Target: Peptidase S24/S26A/S26B/S26C domain-containing protein, from Paenibacillus.

Target sequence: MHPNKVIPVAATGYTRKFFTLDLESTDLADREHLLLSGYSDALFALRAGDDGLDSLGVKRGDYLLFSTTAPLKSAGQISLVRQEDEFIIRETYWSGDMTELRVPGDVYPALHVPTENIRITAVLSDVIKDNELAPIVRFD

Starting binder sequence: SIYLRVKPPGVSNEDVLSFSKILKEKKKQYSTKKETMKAIAKLPLSDGQKIIYNALKIILKEEEGINV

Structure prediction before any mutation:
């Protein structure tokens, strides 16, 4: 039985544009948090900010649980990818010196970037549907 | 502000709604989050409400440096 965990919602994340993310922000008092059970990995959440994960049943506004400790795979993982100081959520495919960053499905153009220019910072571990969560508890 | 979303099991929607009501009422009576939490700790909370309470304690300690 896994204990309850408090998981921060660090930002809204996107598959179709780069976004900024500061996991070490000192202004944490306005963040959402998720109270979950059954999770053993180091986790944080992003809200899905676009429809790029629709093919996986993920709607805008759902919560994406990212793991910083899950093993990396060479293909097919939905990953939080860092390039310089920005981030993007993509399905990743390594091909030698180049990595292909896809939006799942076959509609949106992929990015092809030198593997040395990116870092996989976390891997999608689970999705929490917005409509499966209790109403917000606010402590102003 | 602190915002918490809760996923069952162990905490019902009734636990969440009733705890939110208690929190709003006690917040009006006290000037700090710390004193508000102390007042809530004295109430006969359900098991589900205790889970919510303890989550807020964790958030206050880790995010704002407040020990309740």
């Amino acid at each position: 039985m896994h204990p309850n965990k408090v998981i921060p919602v660090a930002a809204t994340g996107y598959t179709r544009k780069f976004f900024t993310l500061d996991l070490e922000s000192t202004d944490l008092a306005d963040r959402e948090h998720l109270l979950l059970s059954g999770y053993s990995d180091a986790l944080f959440a992003l809200r899905a900010g676009d429809d790029g994960l629709d093919s996986l049943g993920v709607k805008r506004g759902d919560y994406l649980l990212f793991s910083t400790t899950a093993p990396l795979k060479s293909a097919g993982q939905i990953s939080l990818v860092r390039q310089e100081d920005e981030f993007i959520i993509r399905e990743t495919y390594w091909s030698g010196d180049m990595t292909e960053l896809r939006v799942p499905g076959d509609v949106y153009p992929a990015l092809h970037v030198p593997t040395e220019n990116i870092r996989i910072t976390a891997v999608l571990s689970d999705v929490i549907k917005d409509n499966e969560l209790a109403p917000i508890v606010r402590f102003d | 502000s602190i915002y918490l979303r809760v996923k069952p099991p162990g905490v019902s929607n009734e636990d969440v709604l009733s705890f939110s009501k208690i929190l709003k009422e006690k917040k009006k009576q006290y000037s700090t989050k710390k004193e508000t939490m102390k007042a809530i700790a004295k109430l006969p909370l359900s098991d589900g409400q205790k889970i919510i309470y303890n989550a807020l304690k964790i958030i206050l300690k880790e995010e704002e440096g407040i020990n309740v």

All structures and outcomes described here were predicted by computer, and none was measured in an experiment.

## Variant 1: L23->A

The edit L23->A, in the binder's first helix, gave a poorer predicted binder than the starting design, which remained the parent. Alanine still touched target F139, and binder I2 and L56 also came against that ring. Even so, a methyl group probably covered the aromatic surface less well than leucine had.

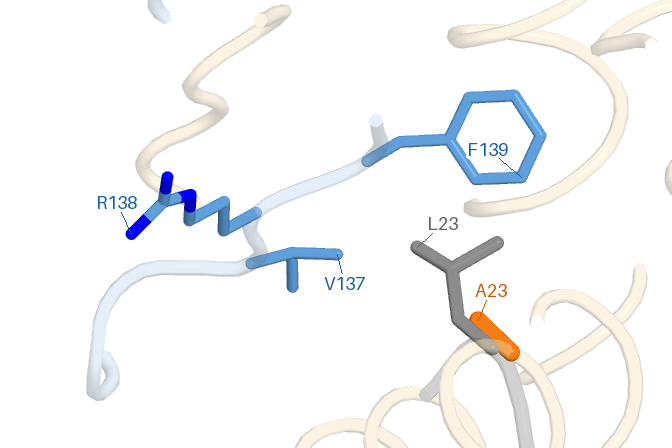
L23->A beside target V137, R138 and F139, with the old side chain gray, the new one orange and target residues blue. These views use one predicted model apiece and draw its polar contacts as dashes; the discussion ignores those that don't recur across predictions.

## Variant 2: I59->F

With I59->F in the third helix, the design greatly underperformed the parent in silico. Isoleucine had rested against target V6 and H33. The larger ring may not have fitted there, but the variant could not be placed reliably, so its contacts were unknown.

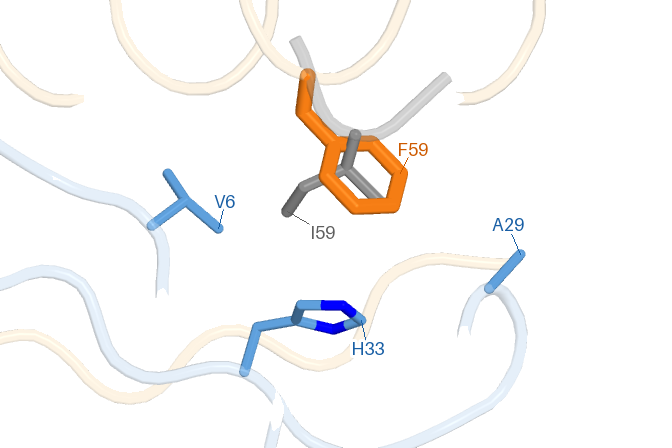
I59->F with target V6, A29 and H33.

## Variant 3: I2->W

I2->W, in the binder's strand, made binding far less likely, by the model. Tryptophan kept the backbone hydrogen bond to target F139 and added packing against that residue. The contacts did not explain the decline.

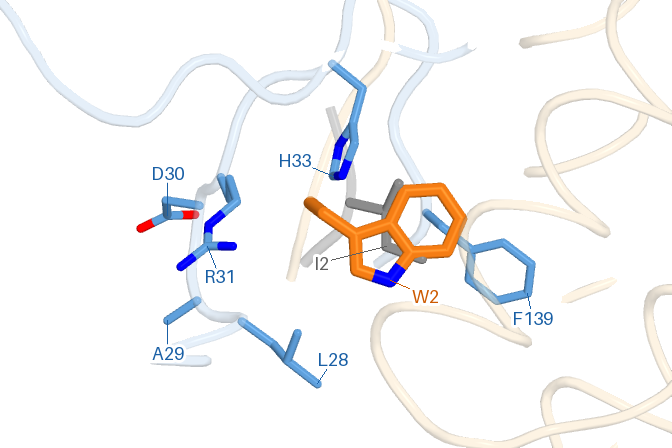
I2->W with target L28 to R31, H33 and F139.

## Variant 4: P8->G

The loop edit P8->G produced a better predicted binder, which became the parent. Proline had only grazed target E132, and glycine only grazed target S37, while binder K7 lost its contact with target L133. With so little direct contact, the benefit may have come from a more flexible backbone at the end of the strand.

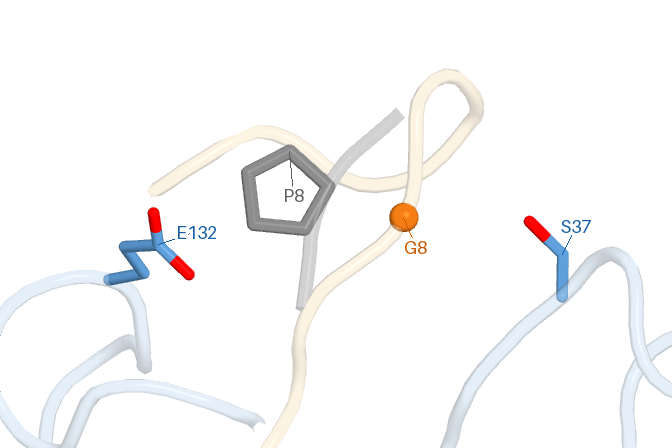
P8->G with target S37 and E132.

## Variant 5: E63->R

E63->R, in the third helix, left predicted binding about the same and was not kept. Glutamate had formed a salt bridge with target R31, hydrogen-bonded to target H33 and touched target L28. Arginine retained only packing against H33 and brought a positive charge near R31, suggesting that the lost interactions had contributed little.

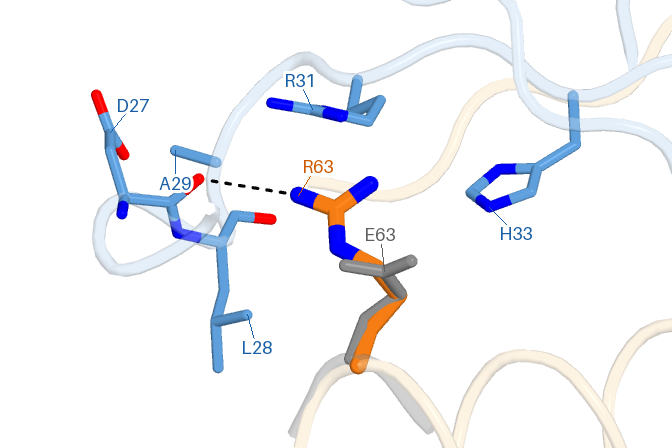
E63->R with target L28, R31 and H33.

## Variant 6: I59->S

The I59->S variant was predicted to bind far more weakly than the parent. Serine still reached target H33 but no longer touched target V6. Taken with the phenylalanine result, this suggested that the site needed a medium-sized hydrophobic side chain.

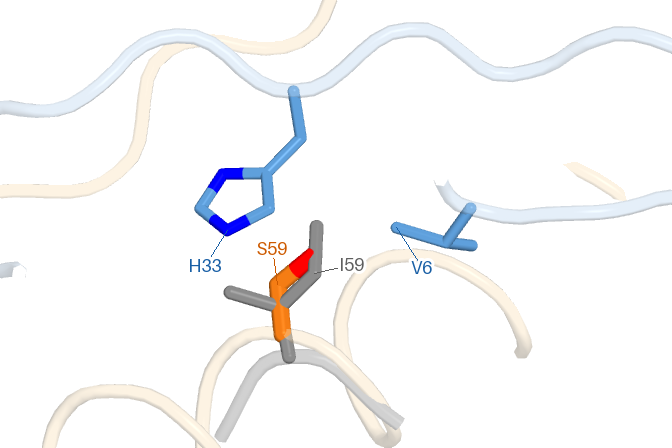
I59->S with target V6 and H33.

## Variant 7: K7->T and N13->L

Together, K7->T in the strand and N13->L in the first helix underperformed in silico. Threonine exchanged lysine's salt bridge with target E132 for packing against target L36, I128 and L133. Leucine settled against target A134, which asparagine had only brushed, while binder V6 lost its backbone hydrogen bond to A134. Either polar loss could have mattered, but neither edit was tested alone.

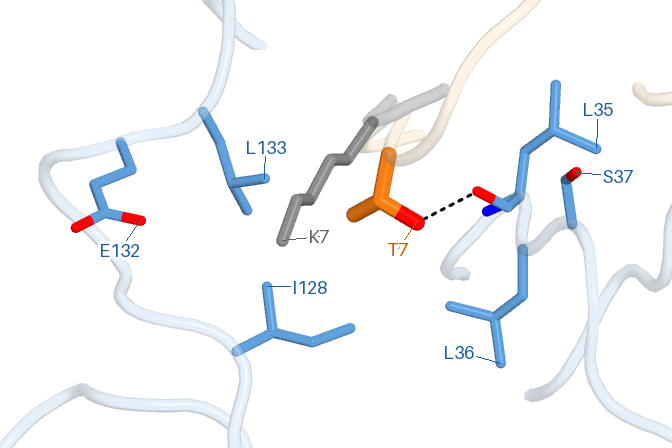
K7->T with target L35, L36, I128, E132 and L133.

## Variant 8: S1->W

S1->W, at the binder's amino terminus, yielded a much poorer predicted binder. Tryptophan stayed against target D140 but lost serine's hydrogen bond to it, and binder Y3 lost its packing against target D30. New backbone hydrogen bonds to target A29 and D30 apparently did not compensate. A small polar residue may have suited these acidic surroundings better.

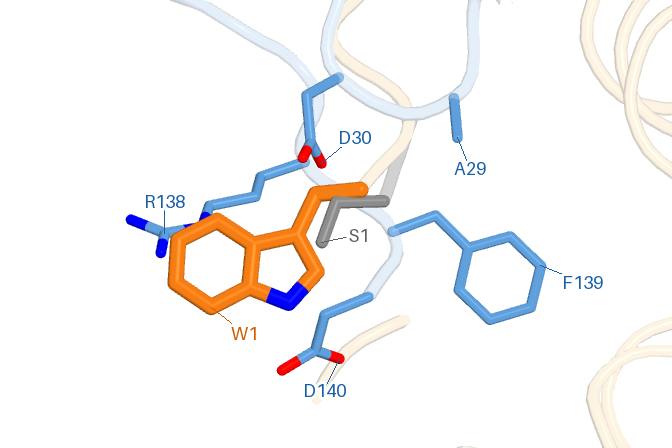
S1->W with target A29, D30 and D140.

## Variant 9: R5->K and L23->M

Combining R5->K in the strand with L23->M in the first helix made the design far less likely to bind, by the model. Lysine kept the salt bridge with target D130 and added one with target E32, but lay near the positive target R47. It also lost arginine's hydrogen bonds to the backbone of target D130 and A134. Methionine, like leucine, lay against target F139. Losing arginine's branched hydrogen-bond network was a plausible cause, although the two edits could not be separated.

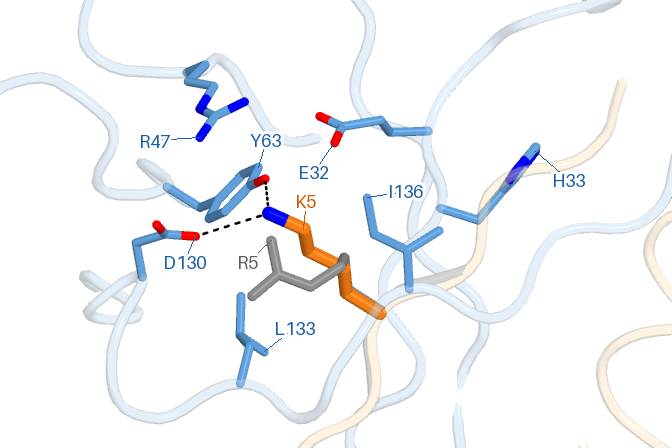
R5->K with target E32, R47, Y63 and D130.

## Variant 10: Y3->K and I58->E

The variant carrying Y3->K in the strand and I58->E in the third helix outperformed the parent in silico, and both edits were carried forward. Lysine kept tyrosine's packing against target E32 and I136 and formed a salt bridge with target D30, despite lying near the positive target R138. Glutamate touched target V6, as isoleucine had. The new charge pair may have helped, but neither edit could be credited alone.

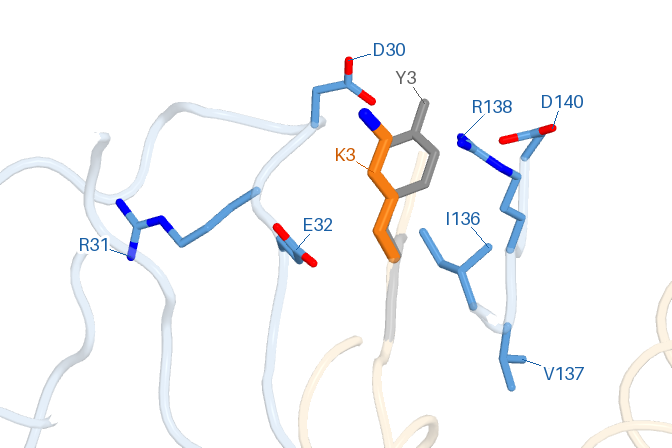
Y3->K with target D30, E32, I136 and R138.

## Variant 11: R5->S

With R5->S, the design was predicted to bind much more weakly. Serine preserved the backbone pairing with target H33 and L35. It lost the salt bridge to target D130, the hydrogen bonds to target Y63 and the backbone of D130 and A134, and most of arginine's packing. This single edit implied that strand pairing needed the support of the long, charged side chain.

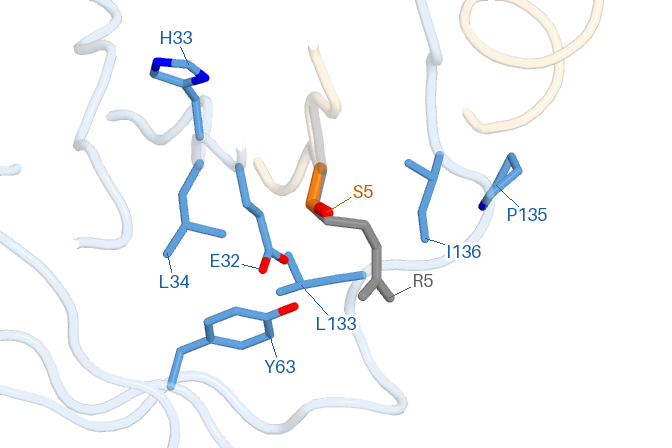
R5->S with target E32, L34, Y63, L133 and I136.

## Variant 12: E63->T

E63->T performed on a par with the parent in silico and was not adopted. The shorter threonine lost the hydrogen bond to target H33 and scarcely reached that residue or target R31. As with arginine, the position appeared tolerant of change.

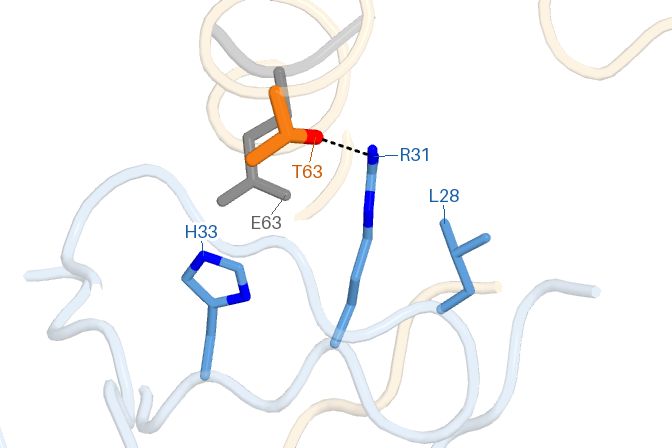
E63->T with target L28, R31 and H33.

## Variant 13: V6->I

V6->I, in the binder's strand, made no appreciable difference to predicted binding, so valine stayed. Both residues lay against target L35 and made a backbone hydrogen bond with target A134. The extra carbon seemed to fit without offering any advantage.

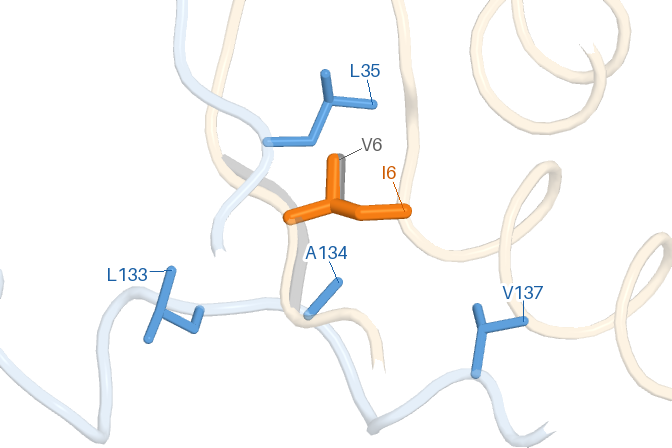
Binder V6->I with target L35, L133, A134 and V137.

## Variant 14: L4->Y

The strand edit L4->Y gave a poorer predicted binder. Tyrosine kept leucine's contacts with target H33 and L35 and added packing against target V137. However, binder K3 and R5 lost packing against target E32 and L34, respectively, suggesting that the bulky ring disturbed its neighbors.

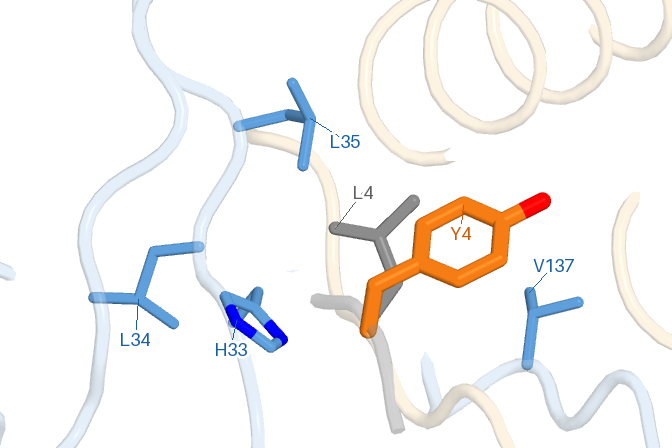
L4->Y with target H33, L34, L35 and V137.

## Variant 15: L23->K

L23->K left the design less likely to bind, by the model. Lysine still lay against target F139 and added a hydrogen bond to the backbone of target R138. The cost of placing a charge in hydrophobic surroundings may have outweighed that bond.

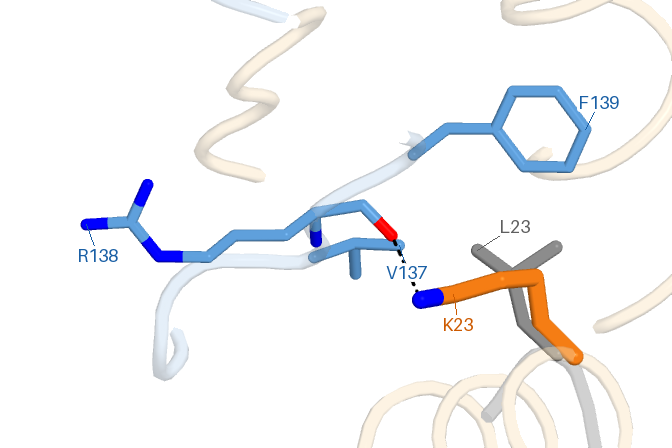
L23->K with target V137, R138 and F139.

## Variant 16: L4->I

The L4->I variant was predicted to bind more tightly and replaced the parent. Isoleucine kept the contact with target L35 and the backbone hydrogen bond to target V137, but no longer touched target H33. Elsewhere, binder I2 gained packing against target R31, and binder F19 against target V137. Beta-branched residues favor extended backbones, so isoleucine may have steadied the strand.

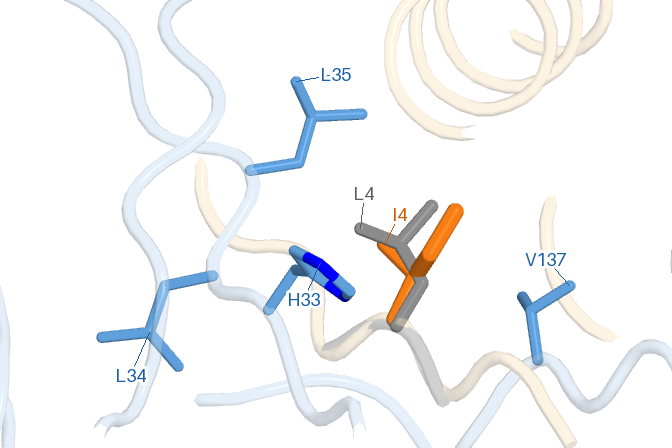
L4->I with target H33, L34, L35 and V137.

## What the predictions favored

The best design carried Y3->K, L4->I, P8->G and I58->E. It was a far better predicted binder than the starting design, and its interface was modelled with confidence.

Final binder sequence: SIKIRVKGPGVSNEDVLSFSKILKEKKKQYSTKKETMKAIAKLPLSDGQKIIYNALKEILKEEEGINV

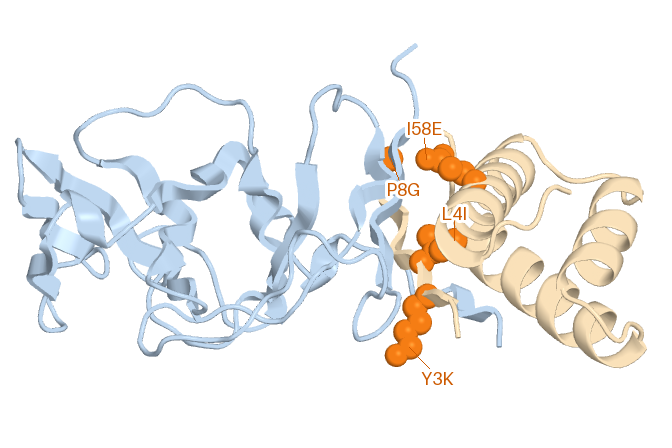
The final complex, with the target pale blue, the binder pale orange and side chains that differ from the start as orange spheres.

The predictions favored a binder strand, residues 2 to 7, whose backbone bonded to target H33 and L35 on one side and target A134, V137 and F139 on the other. Its clearest requirement was arginine at position 5, reaching target Y63 and D130. Compact aliphatic residues suited positions 4 and 6, against target L35, and glycine suited the loop at position 8. Lysines at positions 3 and 7, near acidic target residues, were supported only by paired edits.

In the binder's helices, the predictions preferred leucine at position 23, against target F139, and isoleucine at position 59, against target V6 and H33, whereas position 63 tolerated change. They argued against tryptophan at positions 1 and 2, aromatic rings at 4 and 59, and small or polar replacements at 23 and 59, even where such edits added contacts.